The target was a Cro/C1-type helix-turn-helix DNA-binding protein from Dinghuibacter.

Target sequence: MKKPNYYSLLKTAMENGTVEFVRDIPRVVPITQLTHDMRMNYNTLSKRLLDPSRLTLADLQRLATLLGVDSSELHRKVVRELKGKR

Starting minibinder sequence: MTMPQFFAAIIFLALMQGFSPRDAVAWLKQKVSPHLQAETIRELRARYGGYREAREFLAEYEREQ

Predicted structure:
Amino acid sequence: MKKPNYYSLLKTAMENGTVEFVRDIPRVVPITQLTHDMRMNYNTLSKRLLDPSRLTLADLQRLATLLGVDSSELHRKVVRELKGKR
Amino acid sequence: MTMPQFFAAIIFLALMQGFSPRDAVAWLKQKVSPHLQAETIRELRARYGGYREAREFLAEYEREQ
Repeated sequence: MKKPNYYSLLKTAMENGTVEFVRDIPRVVPITQLTHDMRMNYNTLSKRLLDPSRLTLADLQRLATLLGVDSSELHRKVVRELKGKR
Repeated sequence: MTMPQFFAAIIFLALMQGFSPRDAVAWLKQKVSPHLQAETIRELRARYGGYREAREFLAEYEREQ
């Protein structure tokens, strides 16, 4: 029986546009798994995902590594999300 | 995209990646409020009901109700 791989699922969902925004990541990956893997407490992680301008470069790199994507691609998505925030 | 459409799409992607129906149902119940679950099931049946993987998921969901 396969164990769920939420990061593989998230990667695919981001690639096909189903998950367009970083703020929607917790809707796919359990927040407890994210906090553990991001080495960040719940309140900090939640605030940074809701307002991605708070994400550090280290946060973006760690998230990109978990997803198996290029950090520059993830950074561009964050910039696009911030521009569309209005 | 509505939230039921979003969750239905995520479930379908998970099933295509090899998530078992049981694991997908557990995810749905963990992530989605009961009210939205019913709407999500309607969307999944309407949009993906032609796929065997979706029908197996739906059968498992009904069994666990």

All structures and effects on binding were computed rather than measured, with each verdict resting on a structure prediction model's assessment of the interface.

The first variant changed phenylalanine 6 to valine in the binder's first helix, where the ring lay against Thr18, Val19 and Arg27 of the target. Predicted affinity fell, and the starting design remained the current lead. The variant could not be placed on the target with confidence, but valine was probably too short to cover the same surface.

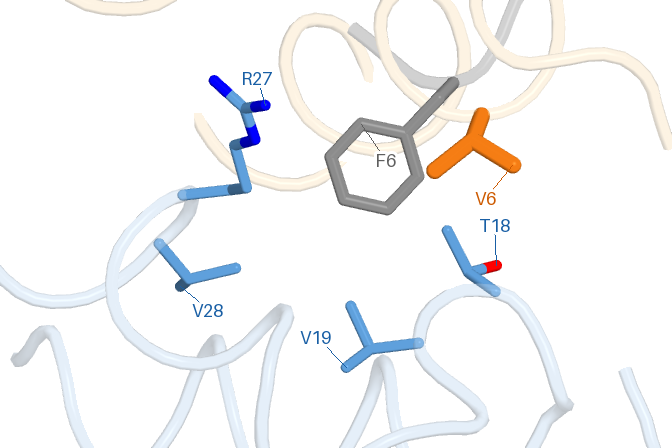
Phenylalanine 6 to valine, with the old side chain in gray, the new one in orange, and target residues Thr18, Val19, Arg27 and Val28 in blue. Here and below, any dashes link polar atoms that lie close in one sampled model; the text goes by what most predictions agree on, which may be fewer bonds.

Next came phenylalanine 19 to tryptophan, at a binder loop position that touched the target's Pro4 and Tyr6. This substitution was predicted to strengthen binding greatly, and the variant became the current lead. Trp19 kept those contacts and also reached target Leu9, suggesting that the larger indole filled this hydrophobic patch more completely.

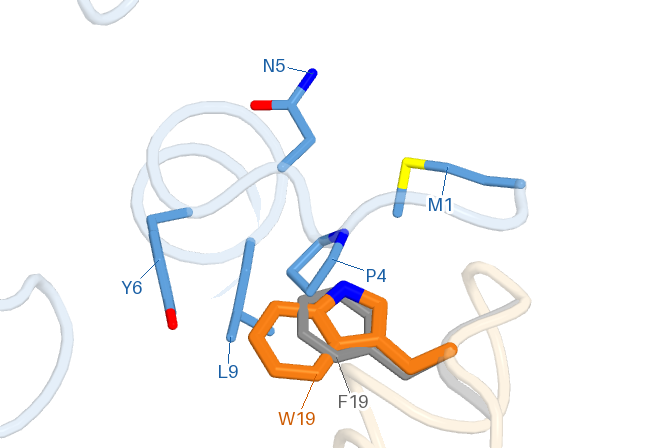
Phenylalanine 19 to tryptophan, with target residues Pro4, Tyr6 and Leu9.

Methionine 3 to glutamate was paired with isoleucine 10 to serine, both in the first helix. In the current lead, Met3 rested on target Arg27, and Ile10 sat among target Leu9, Thr18 and Val28. The variant was expected to be a much weaker binder and was dropped. No reliable bound arrangement emerged. Putting a small hydroxyl side chain where isoleucine had met nonpolar surface was a plausible cause, though its effect could not be separated from that of Glu3.

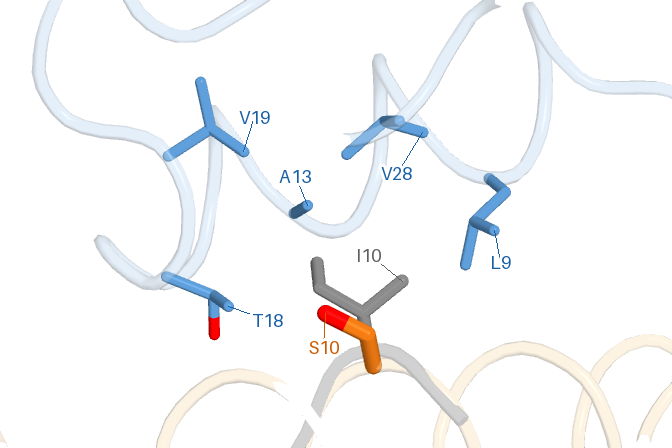
Isoleucine 10 to serine, with target residues Leu9, Thr18 and Val28.

Further along that helix, leucine 13 to isoleucine altered a side chain that contacted the target's Ala13. Predicted affinity rose, and the substitution joined Trp19 in the current lead. Ile13 met target Leu9 and Thr12 as well as Ala13. Since the two isomers are the same size, the gain probably came from shape, with a branch nearer the backbone fitting the target helix more closely.

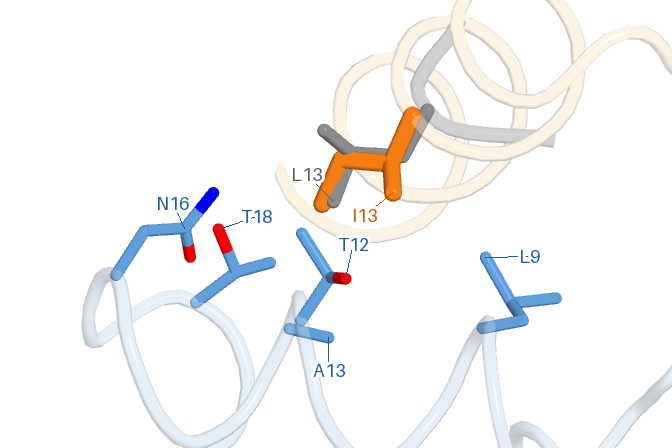
Leucine 13 to isoleucine, with target residues Leu9, Thr12 and Ala13.

Glutamine 17 to glutamate changed a first-helix residue that leaned on target Ser8 and hydrogen-bonded to the Ser8 and Thr12 side chains and to the backbone of Ser8 and Leu9. Predicted affinity was essentially unchanged, so Gln17 stayed. Glutamate still bonded to both hydroxyls and the Leu9 backbone, and its similar length and ability to accept hydrogen bonds likely made it an adequate stand-in.

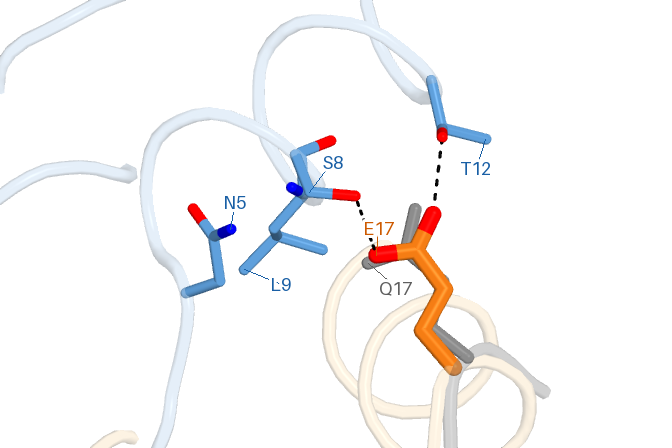
Glutamine 17 to glutamate, with target residues Ser8, Leu9 and Thr12.

Another variant combined glutamine 17 to valine with lysine 31 to aspartate. Gln17 made the bonds just described, while Lys31, in the second helix, bonded to the backbone of target Pro26 and Val29 and lay along Arg27 and Val28. The pair was expected to bind about as well as the current lead and was not kept. Val17 touched target Thr12, Asp31 had no lasting partner, and binder Ile13 picked up target Thr18. The new packing may have offset the losses, or the original hydrogen bonds may have been worth little more than bonds to water.

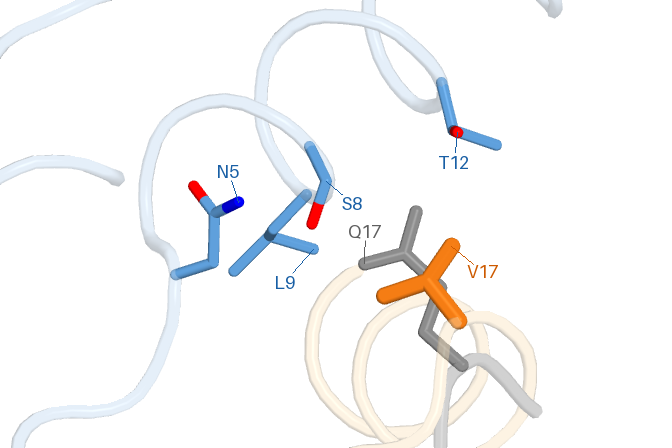
Glutamine 17 to valine, with target residues Ser8, Leu9 and Thr12.

Methionine 3 to glutamine replaced the side chain resting on target Arg27 near the binder's amino terminus. There was no appreciable change in predicted binding, and Met3 was retained. Gln3 formed a hydrogen bond to the same arginine, apparently an even trade for the packing.

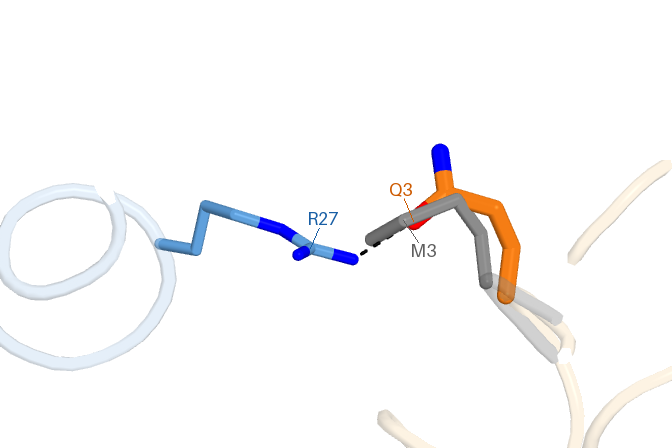
Methionine 3 to glutamine, with target residue Arg27.

Alanine 14 to tryptophan was then tried with tryptophan 19 to tyrosine. Ala14, in the first helix, touched target Leu9, and Trp19 covered target Pro4, Tyr6 and Leu9 from the loop. Predicted affinity fell sharply, and neither substitution was carried forward. Trp14 took over the patch that Trp19 had occupied, while Tyr19 lay against target Lys2, Pro4 and Asn5 and bonded to the Asn5 backbone. Elsewhere, binder Gln17 and Trp27 lost their hydrogen bonds to the target backbone at Leu9 and Val28, respectively, and binder Asp23 came away from Pro4. The bulk at position 14 may have wedged the surfaces apart, although the loss of Trp19 could also have contributed.

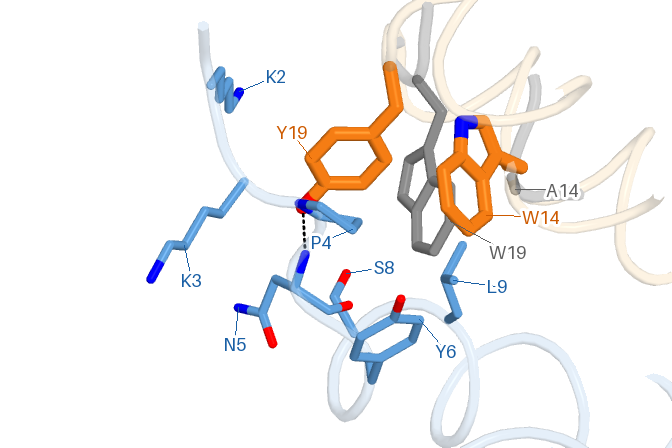
Alanine 14 to tryptophan and tryptophan 19 to tyrosine, with target residues Lys2, Pro4, Asn5, Tyr6 and Leu9.

The next pair was alanine 9 to lysine in the first helix and lysine 31 to glutamine in the second. Ala9 only grazed target Thr18, whereas Lys31 bonded to the backbone of target Pro26 and Val29 and contacted Arg27 and Val28. This variant was expected to be a stronger binder, and both substitutions entered the current lead. Lys9 lay against Thr18 and hydrogen-bonded to it. Gln31 bonded to the backbone of Pro26 and Arg27 and touched target Pro30, as binder Gln30 now did too. The longer reach at position 9, the rearranged contacts of the second helix, or both could have supplied the gain.

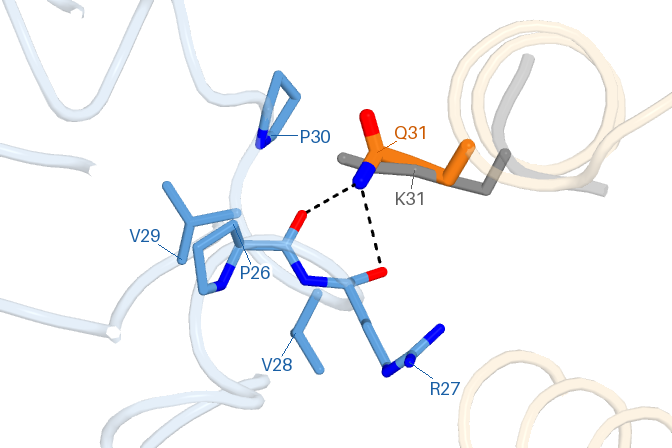
Lysine 31 to glutamine, with target residues Pro26, Arg27, Val28, Val29 and Pro30.

Isoleucine 13 to glutamate placed a carboxylate at the first-helix position facing target Leu9, Thr12 and Ala13. Predicted affinity held about level, and Ile13 stayed. Glu13 gave up that packing but hydrogen-bonded to target Asn16, so a polar partner within reach may have compensated.

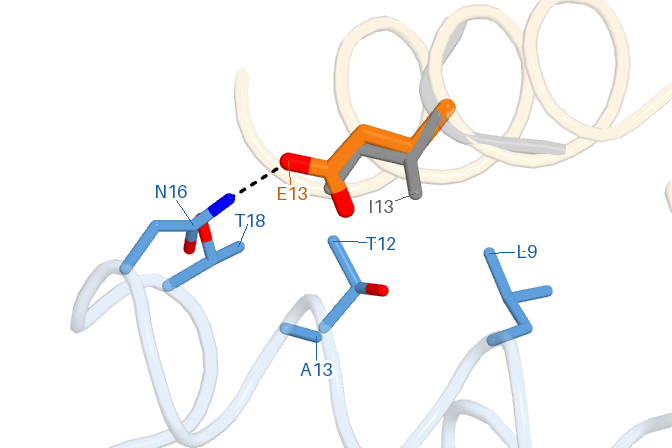
Isoleucine 13 to glutamate, with target residues Leu9, Thr12, Ala13 and Asn16.

Methionine 3 to glutamine came up again, now in the lead carrying Lys9 and Gln31, where Met3 still lay on target Arg27. The substitution was predicted neither to strengthen nor to weaken binding noticeably, and it was left out. Gln3 again bonded to Arg27, consistent with either kind of contact serving equally well there.

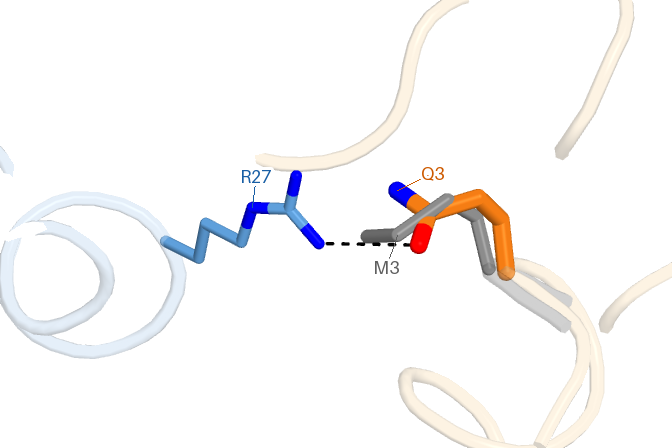
Methionine 3 to glutamine, beside the target's Arg27.

In the second helix, aspartate 23 to phenylalanine changed a residue that touched target Pro4. The expected binding strength was much the same, and the current lead stood. Phe23 contacted target Met1 as well as Pro4, and binder Ser20 also met Met1. Chain ends are often mobile, which might explain why extra contact with the target's first residue brought no clear benefit.

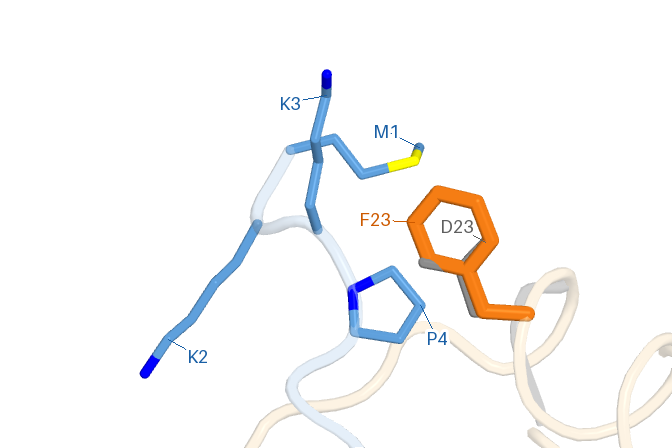
Aspartate 23 to phenylalanine, with target residues Met1 and Pro4.

Phenylalanine 7 to aspartate and isoleucine 10 to phenylalanine were made together in the first helix. Phe7 had only brushed target Arg27, while Ile10 contacted target Leu9, Thr18 and Val28. The combination was predicted to weaken binding severely and was discarded. Asp7 touched Thr18, and Phe10 lay on Thr18, Val19 and Val28 but no longer on Leu9. Binder Trp27 gained contact with Leu9, but binder Phe6 lost its hold on Thr18, Val19 and Arg27. The larger ring at position 10 may have displaced Phe6, though a contribution from the aspartate could not be excluded.

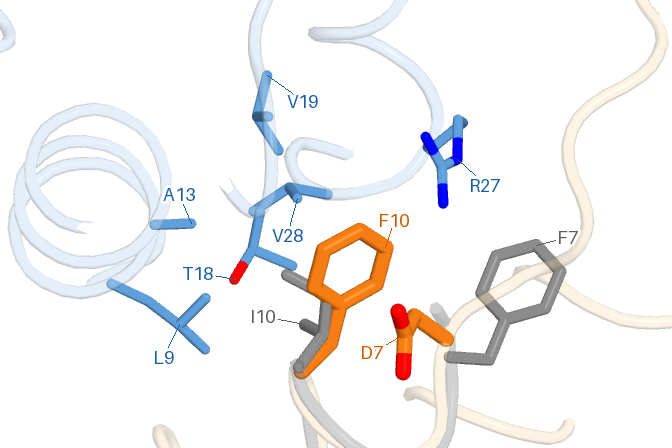
Phenylalanine 7 to aspartate and isoleucine 10 to phenylalanine, with target residues Leu9, Thr18, Val19, Arg27 and Val28.

Glutamine 30 to arginine lengthened a second-helix side chain that rested on target Pro30. Predicted affinity scarcely moved, so Gln30 remained. Arg30 kept the proline contact and added a hydrogen bond to target Thr32, perhaps too exposed to water to contribute much.

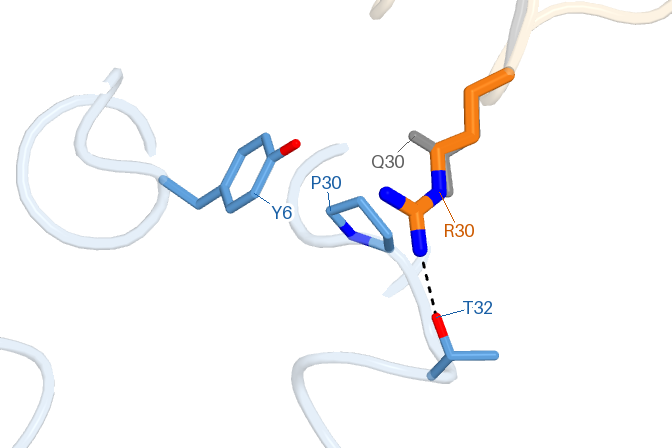
Glutamine 30 to arginine, with target residues Tyr6, Pro30 and Thr32.

Isoleucine 10 to valine took one carbon from the first-helix side chain lying among target Leu9, Thr18 and Val28. The variant was expected to be a comparable binder and was not adopted. Val10 lost Thr18 but still met Leu9 and Val28, which suggested that these hydrophobic partners mattered more at this position.

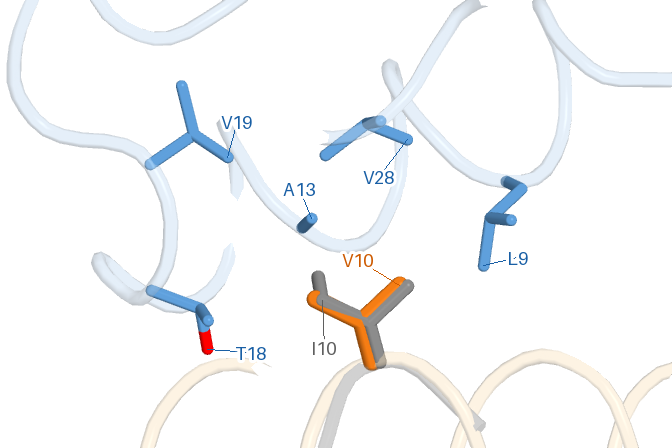
Isoleucine 10 to valine, with target residues Leu9, Thr18 and Val28.

One helical turn away, phenylalanine 7 to glutamate replaced the ring that skimmed target Arg27. Binding was predicted to stay about the same, and Phe7 was kept. Glu7 made no persistent contact with the target. Binder Phe6 gained packing against target Val28 as Trp27 lost it, and binder Ile10 slipped off target Thr18. This tolerance of an acidic residue at position 7 pointed toward Phe10 as the larger problem in the earlier pair, without proving it.

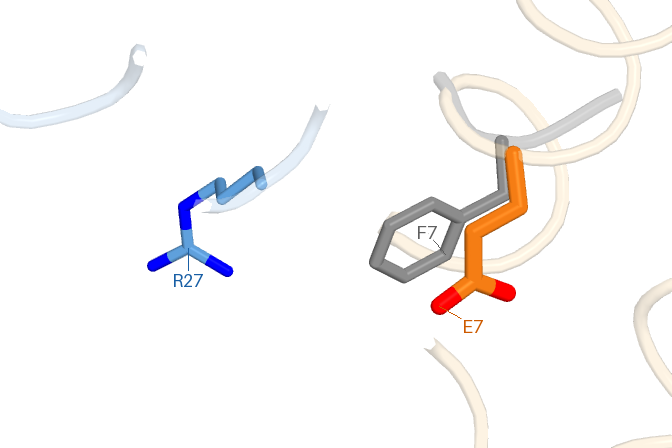
Phenylalanine 7 to glutamate, with target residue Arg27.

Glutamine 30 to phenylalanine put an aromatic ring at the second-helix position touching target Pro30. It made no real difference to predicted affinity, and the current lead was unchanged. Phe30 simply lay on the same proline, a contact that glutamine, arginine and phenylalanine all seemed able to provide.

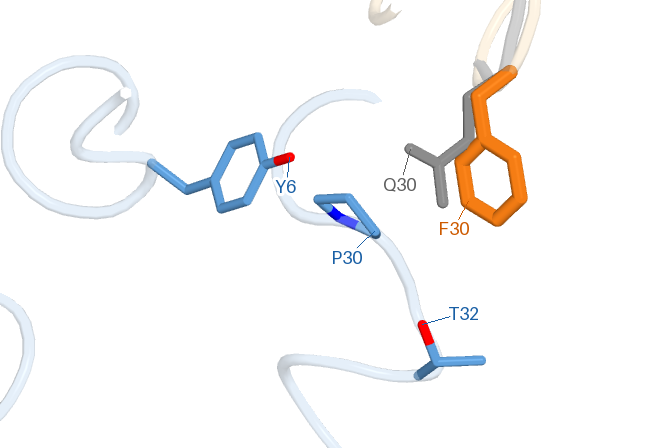
Glutamine 30 to phenylalanine, with target residues Tyr6, Pro30 and Thr32.

The best design of the series therefore carried alanine 9 to lysine, leucine 13 to isoleucine, phenylalanine 19 to tryptophan and lysine 31 to glutamine. Its interface was modelled with confidence, and it was expected to be a far stronger binder than the starting design.

Final sequence: MTMPQFFAKIIFIALMQGWSPRDAVAWLKQQVSPHLQAETIRELRARYGGYREAREFLAEYEREQ

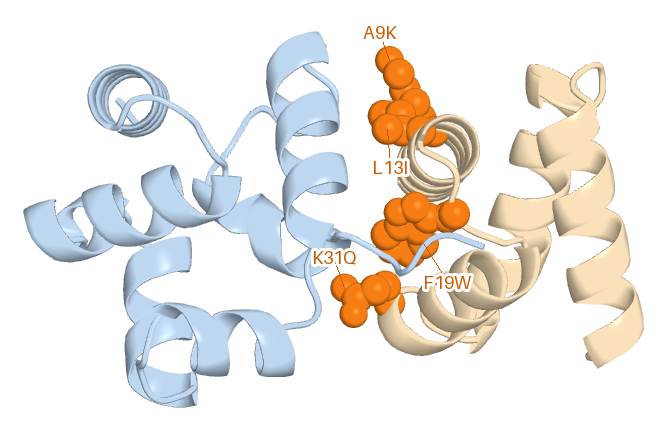
The whole final complex, with the target in pale blue, the binder in pale orange and the side chains that differ from the start as orange spheres.

Taken together, the predictions favored closely fitted hydrophobic side chains over the target's Pro4, Tyr6, Leu9, Val19 and Val28. On the binder, that meant tryptophan at position 19, the clearest single gain, phenylalanine rather than valine at 6, and a branched aliphatic residue, isoleucine or valine, at 10. Position 13 did better with isoleucine than with leucine, although a glutamate reaching target Asn16 did about as well as isoleucine. Binder Ala14 and Trp27 completed this surface in the models, but Ala14 was never changed alone and Trp27 was never changed at all.

Around that core, the predictions favored binder Lys9 and Gln31 as a pair, offering hydrogen bonds to target Thr18 and to the backbone of Pro26 and Arg27. Binder positions 3, 7, 17, 23 and 30 tolerated changes in chemistry, and added contacts with target Met1 or Thr32 brought no clear reward. The changes to avoid were shrinking Phe6 to valine and the combinations that put serine or phenylalanine at position 10, or tryptophan at 14 with tyrosine at 19, all of which altered the hydrophobic center of the interface and lowered predicted affinity.